# Mutating a nanobody against a DUF493 domain

The starting design was a nanobody (VHH) of 113 residues, and the modelling gave it no reliable resting place on its target, a DUF493 domain-containing protein from Bradymonadales. All structures here were computed, and every binding outcome is a prediction drawn from those models, with nothing measured.

Target sequence: MTERSSLLDKLKAVHEFPGSYVFKVIGTNSPEFISRVVQAAVIVLGEPSEISISTRESSGGKHLSVTLTVEVHEAEAVLDIYELLRVVEGVRFLL

Starting nanobody: QVQLQESGGGLVQAGGSLRLSCAASGNISGVRLLGWYRQAPGKEREFVAAILKSGRSLYADSVKGRFTISRDNAKNTVYLQMNSLKPEDTAVYYCASTGRRYWGQGTQVTVSS

Predicted complex (target, then binder):
Amino acid sequence: MTERSSLLDKLKAVHEFPGSYVFKVIGTNSPEFISRVVQAAVIVLGEPSEISISTRESSGGKHLSVTLTVEVHEAEAVLDIYELLRVVEGVRFLL
Amino acid sequence: QVQLQESGGGLVQAGGSLRLSCAASGNISGVRLLGWYRQAPGKEREFVAAILKSGRSLYADSVKGRFTISRDNAKNTVYLQMNSLKPEDTAVYYCASTGRRYWGQGTQVTVSS
């Protein structure tokens, strides 16, 4: 059994697909960071109208917490989005 | 379970072009995301580009507009077209799969000024 396969089983056990999934990303407080986070999801999903964003400043304005809510049709898409978020410039923490 | 083999590296003058290839084999049915990373001497390995089976792609800011990643799903091969090369692009380029669990051996790209 692969680690990815095990993660997919766990996701399917807790979440319904299709359904709403929430990503929380902490990183650089800049509009470019927000754009890069959204782009990672758009690349996987291909449908920008299915994305909801909210942001909150942290660390006295040094960092930004981005909450990205997306409609996801399969568990594999969640893992793909996490993999892309890990390579987004400016990401400090993924929840 | 997955083998990745890079090719196409070499020596090129600044402003020139190279095309890297990454052939994937083995149990590849679960490989949805393939990507390129690079490592210059004395530096950490950094992300270059990634591509999904759908063909949608993501690029590092430093290569956007100069590099193009593409994929031939029938051949299980990913390509990195590198144009307008700069000495700063000199590195060993690695192909990697989902979760960065599988890596190729790397191919050297050297850009002379």

Residues are numbered sequentially along each chain, without an antibody numbering scheme. Each design was made from, and compared with, the best one so far, called the template. Mutations always refer to the nanobody.

## Design 1: L33W, R56A and R101P

This design enlarged Leu33 in CDR1 to tryptophan, cut Arg56 in CDR2 back to alanine and replaced Arg101 in CDR3 with proline. Since the template's placement was uncertain, none of the old residues had known partners.

Predicted binding was reduced. The variant also failed to settle on the target, so no contacts explained the loss, and it could not be assigned to any one mutation. The starting design remained the template.

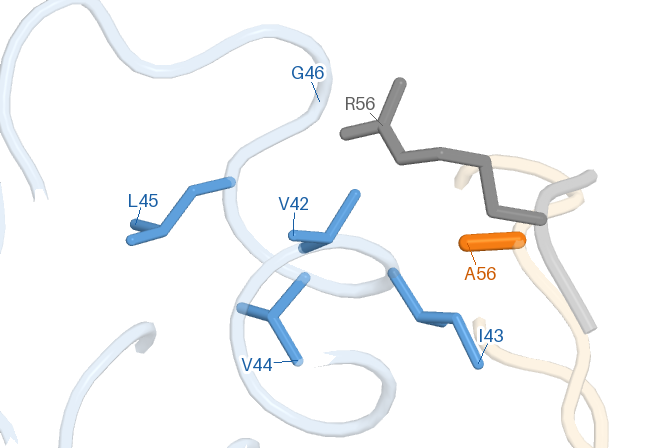
R56A is shown near the target stretch from Val42 to Gly46, with the old side chain in gray, the new one in orange and target residues in blue. In every panel, a dashed line is a polar contact in that particular model; the text follows the consensus of the predictions, so the two can differ.

## Design 2: L33W

Here L33W was made alone, exchanging a leucine with no established contacts for a broad aromatic ring.

The design underperformed in silico and was set aside. Its position was still undefined, so added hydrophobic surface at this site was evidently not enough to anchor the starting nanobody.

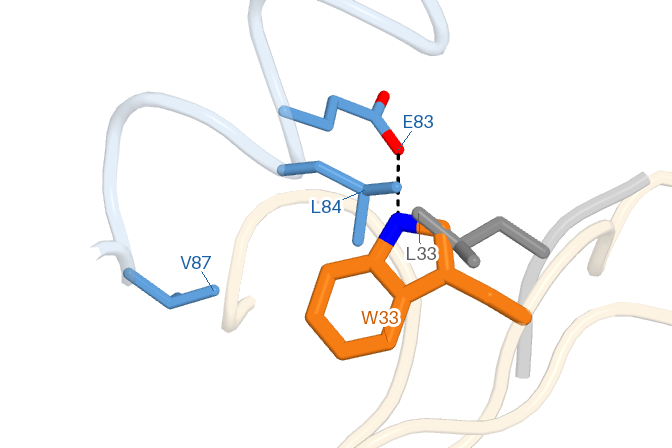
L33W is shown with target residues Glu83, Leu84 and Val87.

## Design 3: R32K, R56E and L58Q

R32K kept a positive charge in CDR1, while in CDR2 R56E reversed a charge and L58Q made a hydrophobic position polar. Again, no partners could be assigned to the original residues.

The combination was computed to be unfavorable and was dropped. No dependable complex emerged, leaving the cause unknown.

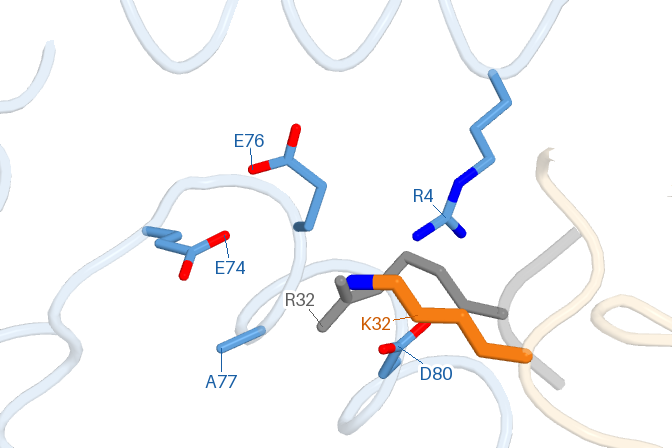
R32K is shown with target residues Arg4, Glu74, Glu76, Ala77 and Asp80.

## Design 4: L33W, L52G and R56A

L33W and R56A were now joined by L52G, which removed a side chain from CDR2 altogether. The old Leu33, Leu52 and Arg56 all lacked defined contacts.

Predicted binding was improved, and this design became the template. The nanobody now had a credible position. Its Trp33 lay against the target's Ile43 and Leu84, Ala56 rested on target Val42 and Ile43, and Gly52 grazed Ile43.

These target residues form a hydrophobic patch on helices, and a slimmer CDR2 probably let the nanobody approach closely enough to cover it. L52G was the ingredient absent from design 1, but that design also carried R101P, so the comparison could not single it out.

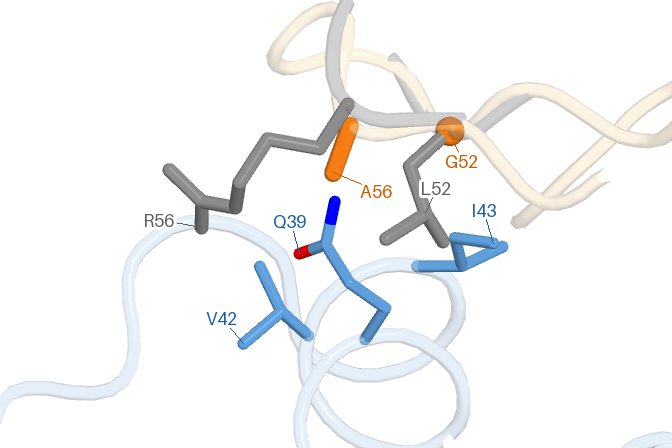
R56A and L52G are shown with target residues Gln39, Val42 and Ile43, with the old binder laid onto the new pose.

## Design 5: S54L

Ser54 in CDR2 made only glancing contact with the target's Val42 and Gly46. S54L put a larger, hydrophobic side chain there.

Predicted binding was essentially unchanged, and serine stayed. The leucine leaned on Gly46, in a target loop, but no longer touched Val42. The position probably lay at the rim, where extra bulk buried little.

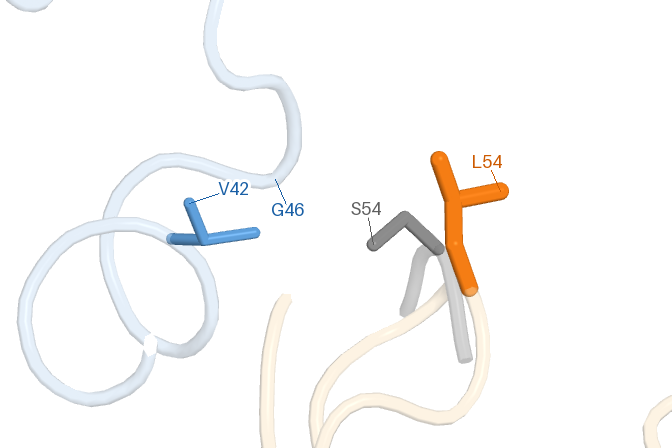
S54L is shown with target residues Val42 and Gly46.

## Design 6: A56W

The methyl group of the nanobody's Ala56 sat against target Val42 and Ile43. A56W replaced it with the largest aromatic side chain.

This variant was a poorer predicted binder, and alanine was retained. The model no longer placed the nanobody reliably. A hydrophobic surface can suit tryptophan chemically yet leave no room for it, and crowding was the likely problem here.

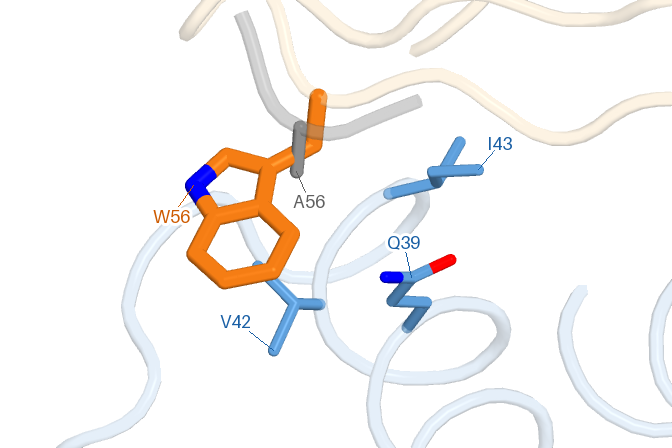
A56W is shown with target residues Gln39, Val42 and Ile43.

## Design 7: S57T

Ser57 in CDR2 brushed the target's Gln39 and Ile43. S57T kept the hydroxyl and added a methyl group.

The design performed about as well as the template in silico and was not adopted. Thr57 showed a backbone hydrogen bond to target Gln39. Such a bond does not require a particular side chain, which may explain why threonine offered no clear advantage.

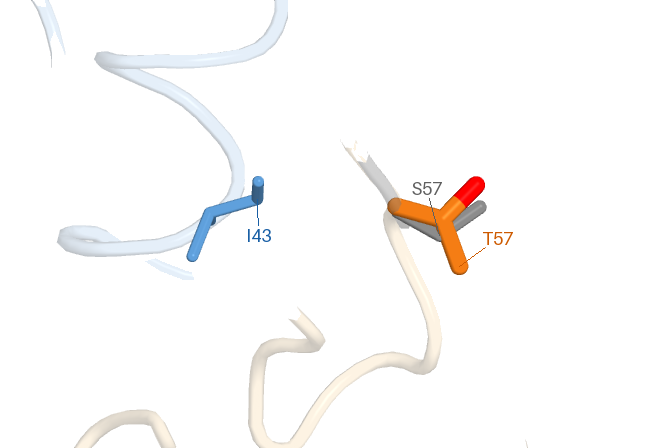
S57T is shown with target residue Ile43.

## Design 8: G52L

G52L restored the original leucine in CDR2, where Gly52 lightly touched target Ile43. The template's Trp33 and Ala56 were left in place.

The reversion was predicted to diminish binding sharply, and the defined pose disappeared. This isolated one part of design 4: with the other two mutations present, Gly52 mattered greatly, and it was kept. Glycine probably provided clearance near the target helix or allowed a loop shape that leucine resisted.

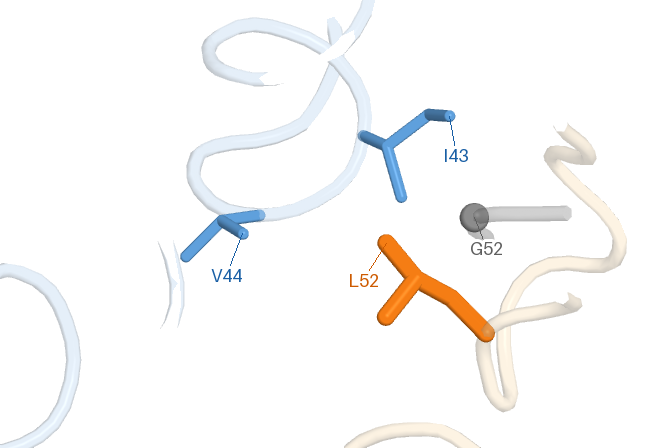
G52L is shown with target residues Ile43 and Val44.

## Design 9: I51E

Ile51 in CDR2 had only marginal contact with target Ile43. I51E replaced this hydrophobic residue with an acidic one.

The mutation was computed to be roughly neutral, so the template stood. Glu51 kept the same faint contact. Tolerance of such a large chemical change suggested that this side chain pointed away from the interface.

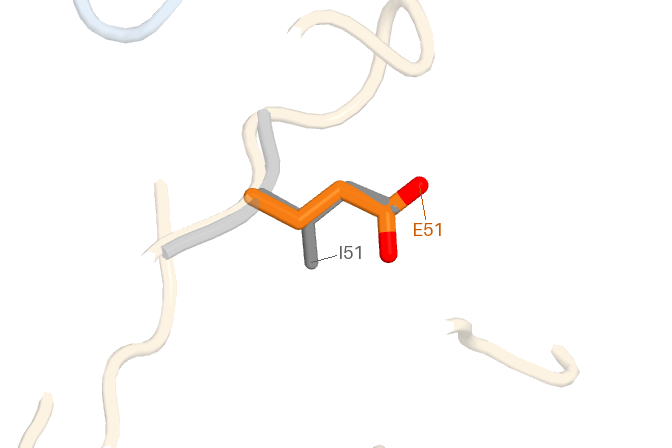
I51E is shown with no target residue close enough to be drawn.

## Design 10: L58P

Leu58 in CDR2 nestled against the target's Arg36 and Val88. L58P introduced a short ring that restricts the backbone and removes its amide hydrogen.

The design underperformed badly in silico and was discarded. No trustworthy pose remained. Proline may have both sacrificed leucine's packing and distorted the neighboring segment that approached target Gln39 and Ile43.

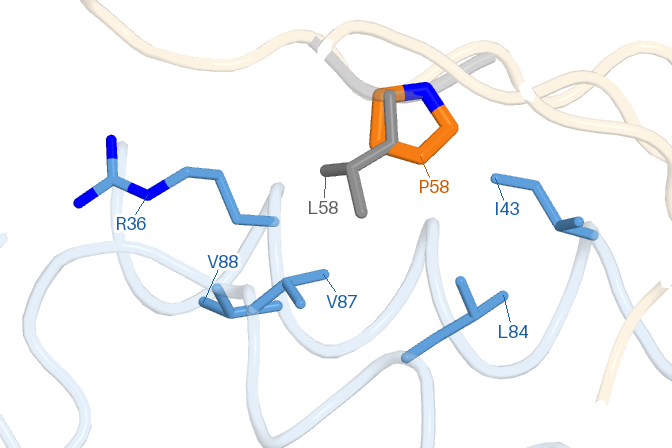
L58P is shown with target residues Arg36, Ile43, Leu84, Val87 and Val88, with the variant laid onto the earlier design's pose.

## Design 11: R100Y

Arg100 in CDR3 lay against target Glu83 and formed a salt bridge with it. R100Y exchanged the charge for an aromatic ring.

Predicted binding hardly moved, and arginine remained. Tyr100 still lay against Glu83, without the salt bridge, and the nanobody's Trp33 gained contact with that glutamate. Either the salt bridge was worth little, as is common for exposed ones, or the new packing offset its loss.

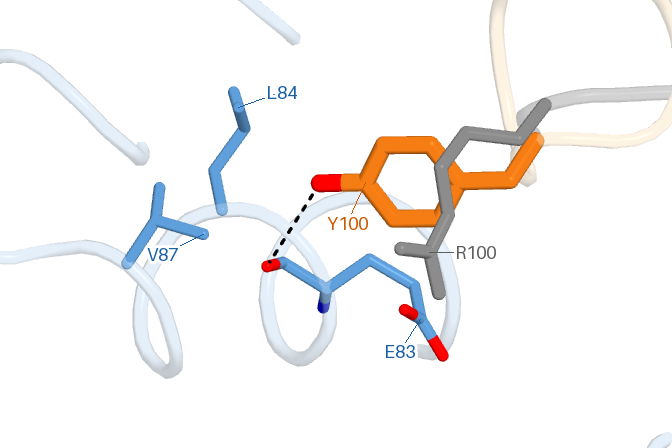
R100Y is shown with target residues Glu83, Leu84 and Val87.

## Design 12: T98S

Thr98 in CDR3 pressed against Asp80 on a target helix. T98S removed a methyl group while preserving the hydroxyl.

This mutation was predicted to boost binding and was carried forward. Ser98 itself only skimmed target Asp80 and Glu83, but CDR1 gained contacts, Arg32 with Asp80 and Trp33 with Glu83. Removing the methyl group probably let these residues settle closer to the helix. A mutation can thus help through its neighbors while its own contact becomes lighter.

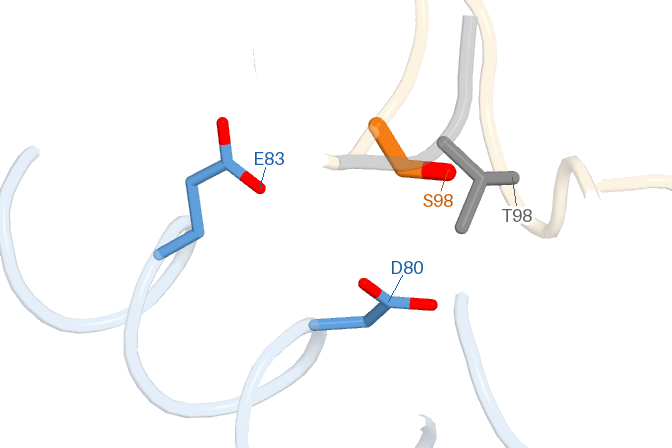
T98S is shown with target residues Asp80 and Glu83.

## Design 13: R101P

Arg101 in CDR3 had no persistent partner on the target. R101P replaced this flexible, charged residue with a rigid one.

The design outperformed the template in silico and took its place. Pro101 had no lasting target contact either. Elsewhere, the nanobody's Trp33 gained hydrogen bonds to target Glu83 and the backbone of Asp80, and framework Tyr37 met target Val87.

The benefit therefore looked indirect, perhaps arising from a CDR3 shape that seated the nanobody better. R101P had also been part of the unfavorable design 1, but with other mutations and no established pose to refine.

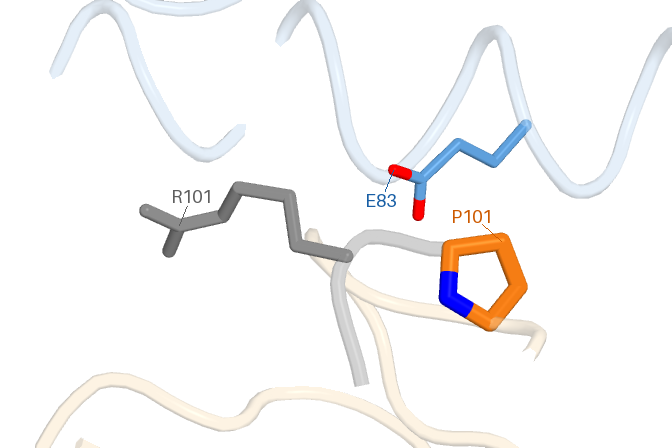
R101P is shown with target residue Glu83, with the old binder laid onto the new pose.

## Design 14: R32M

Arg32 in CDR1 ran along the target's Val44, Glu76, Ala77 and Asp80 and formed salt bridges with Glu74 and Asp80, although it also approached the positive charge of target Arg4. R32M offered a long but uncharged side chain.

Predicted binding was reduced, so arginine was kept. Met32 retained contact only with target Val44 and Asp80. The salt bridges were gone, as was the contact between framework Tyr37 and target Val87. Arginine's fit to this acidic patch apparently outweighed any repulsion from Arg4.

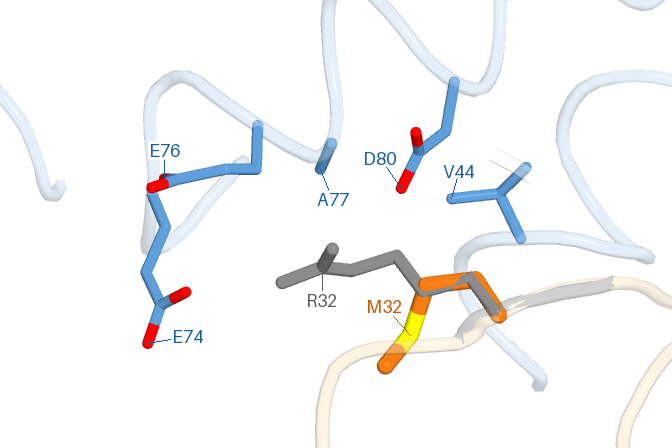
R32M is shown with target residues Val44, Glu74, Glu76, Ala77 and Asp80.

## Design 15: S98G

In the current template, the nanobody's Ser98 sat snugly against target Asp80. S98G removed its side chain.

The change was computed to be unfavorable and was not retained. Gly98 made only slight contact with target Asp80 and Glu83. The nanobody's Trp33 lost its hydrogen bond to the Asp80 backbone, and Tyr37 lost its contact with target Val87. Serine seemed to be the best size of those tried: threonine may have crowded the site, while glycine may have supported the loop too little.

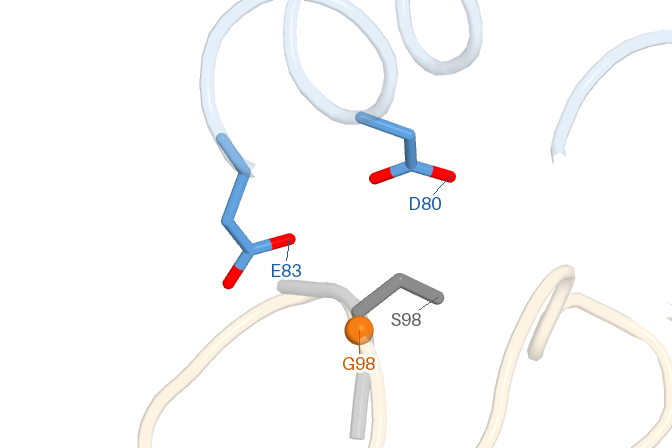
S98G is shown with target residues Asp80 and Glu83.

## Design 16: G52F

Gly52 in CDR2 still just reached target Ile43. G52F placed a flat aromatic ring at this position.

The result was a far poorer predicted binder, with no settled position on the target, and glycine stayed. Leucine and phenylalanine had now both been costly here despite the hydrophobic surroundings, which suggested a need for empty space or for glycine's backbone freedom.

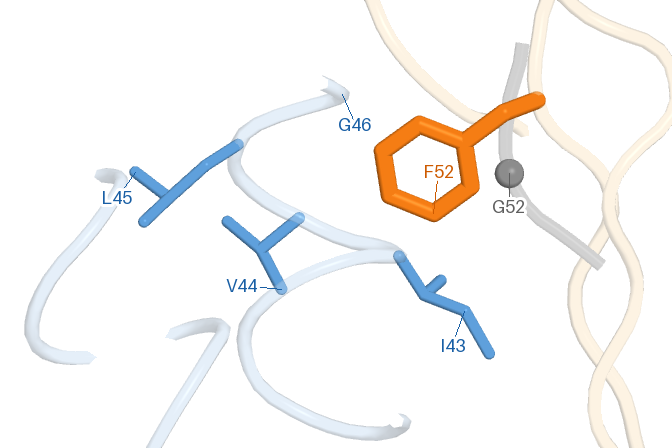
G52F is shown with target residues Ile43, Val44, Leu45 and Gly46.

## Design 17: A56V, S57G and G99E

A56V enlarged the residue resting on target Val42 and Ile43. S57G removed the side chain of a residue whose backbone hydrogen-bonded to target Gln39. G99E added an acidic side chain in CDR3, where the backbone hydrogen-bonded to target Glu83.

Together they were predicted to diminish binding greatly, and none was kept. The pose became uncertain. Crowding by Val56, looseness at Gly57 and repulsion between Glu99 and the acidic target helix were all plausible, but this design could not separate them.

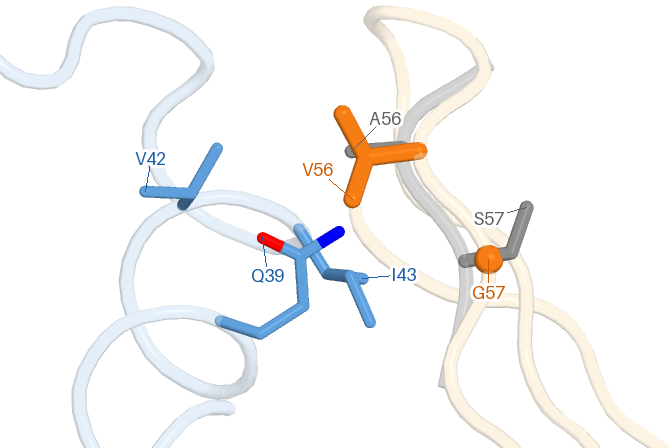
A56V and S57G are shown with target residues Gln39, Val42 and Ile43, with the variant laid onto the earlier design's pose.

## Design 18: R100G

Arg100 in CDR3, which had paired with target Glu83 in an earlier template, now held no consistent contact. R100G removed its side chain.

Predicted binding was improved, and the design became the template. Gly100 only grazed Glu83, but the backbone of the nanobody's Gly99 gained a hydrogen bond to target Arg4, and Pro101 came to rest on Glu83. Meanwhile, Trp33 lost contact with target Ile43. Glycine probably let CDR3 bend closer to the target, an option that neither arginine nor the earlier tyrosine would readily provide.

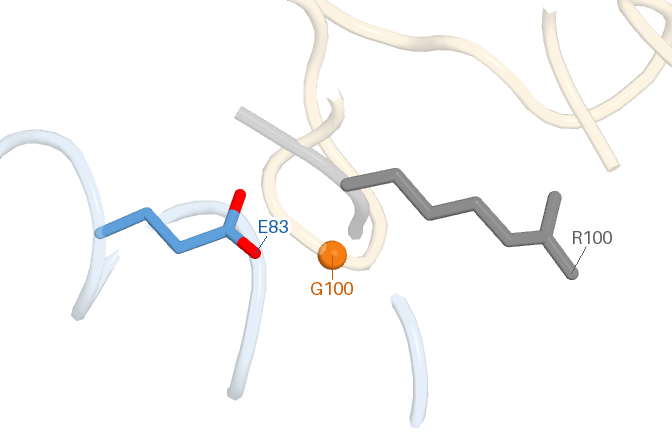
R100G is shown with target residue Glu83.

## The resulting nanobody

Design 18 was the best overall, carrying L33W, L52G, R56A, T98S, R100G and R101P. It was a far better predicted binder than the starting design, and its interface was modelled with confidence.

Final nanobody: QVQLQESGGGLVQAGGSLRLSCAASGNISGVRWLGWYRQAPGKEREFVAAIGKSGASLYADSVKGRFTISRDNAKNTVYLQMNSLKPEDTAVYYCASSGGPYWGQGTQVTVSS

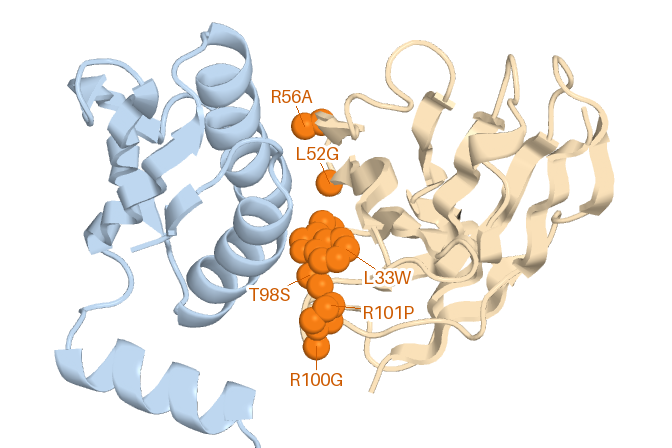
The whole final complex is shown with the target in pale blue, the binder in pale orange and the side chains that differ from the start as orange spheres.

## What this target wants from a binder

The predictions favored a binder that fitted closely against a mostly helical surface with both acidic and hydrophobic patches. In CDR1, they favored a long, positive side chain at position 32, where arginine paired with target Glu74 and Asp80. Trp33 combined packing against target Glu83 and Leu84 with hydrogen bonds to Glu83 and the Asp80 backbone, although it did not help when introduced alone.

In CDR2, the models preferred glycine at 52 and alanine at 56, beside target Ile43. The backbone of Ser57 bonded to target Gln39, and Leu58 lay against target Arg36. Positions 51, 54 and 57 tolerated the single substitutions tried. The framework also took part, though it was never varied: Tyr37 and Phe47 covered target Val87, while Asp61 formed a salt bridge with target Arg36 and a backbone hydrogen bond to Glu89, despite sharing that glutamate's charge.

In CDR3, the predictions favored compact residues: Ser98 against target Asp80, Gly99 with its backbone bonded to target Arg4 and Glu83, and Gly100 and Pro101 beside Glu83. They argued against bulk at 52 or 56, proline at 58, loss of the charge at 32, and either threonine or glycine in place of Ser98. Overall, they favored a few large anchoring side chains, with neighbors small enough to let those anchors reach the target.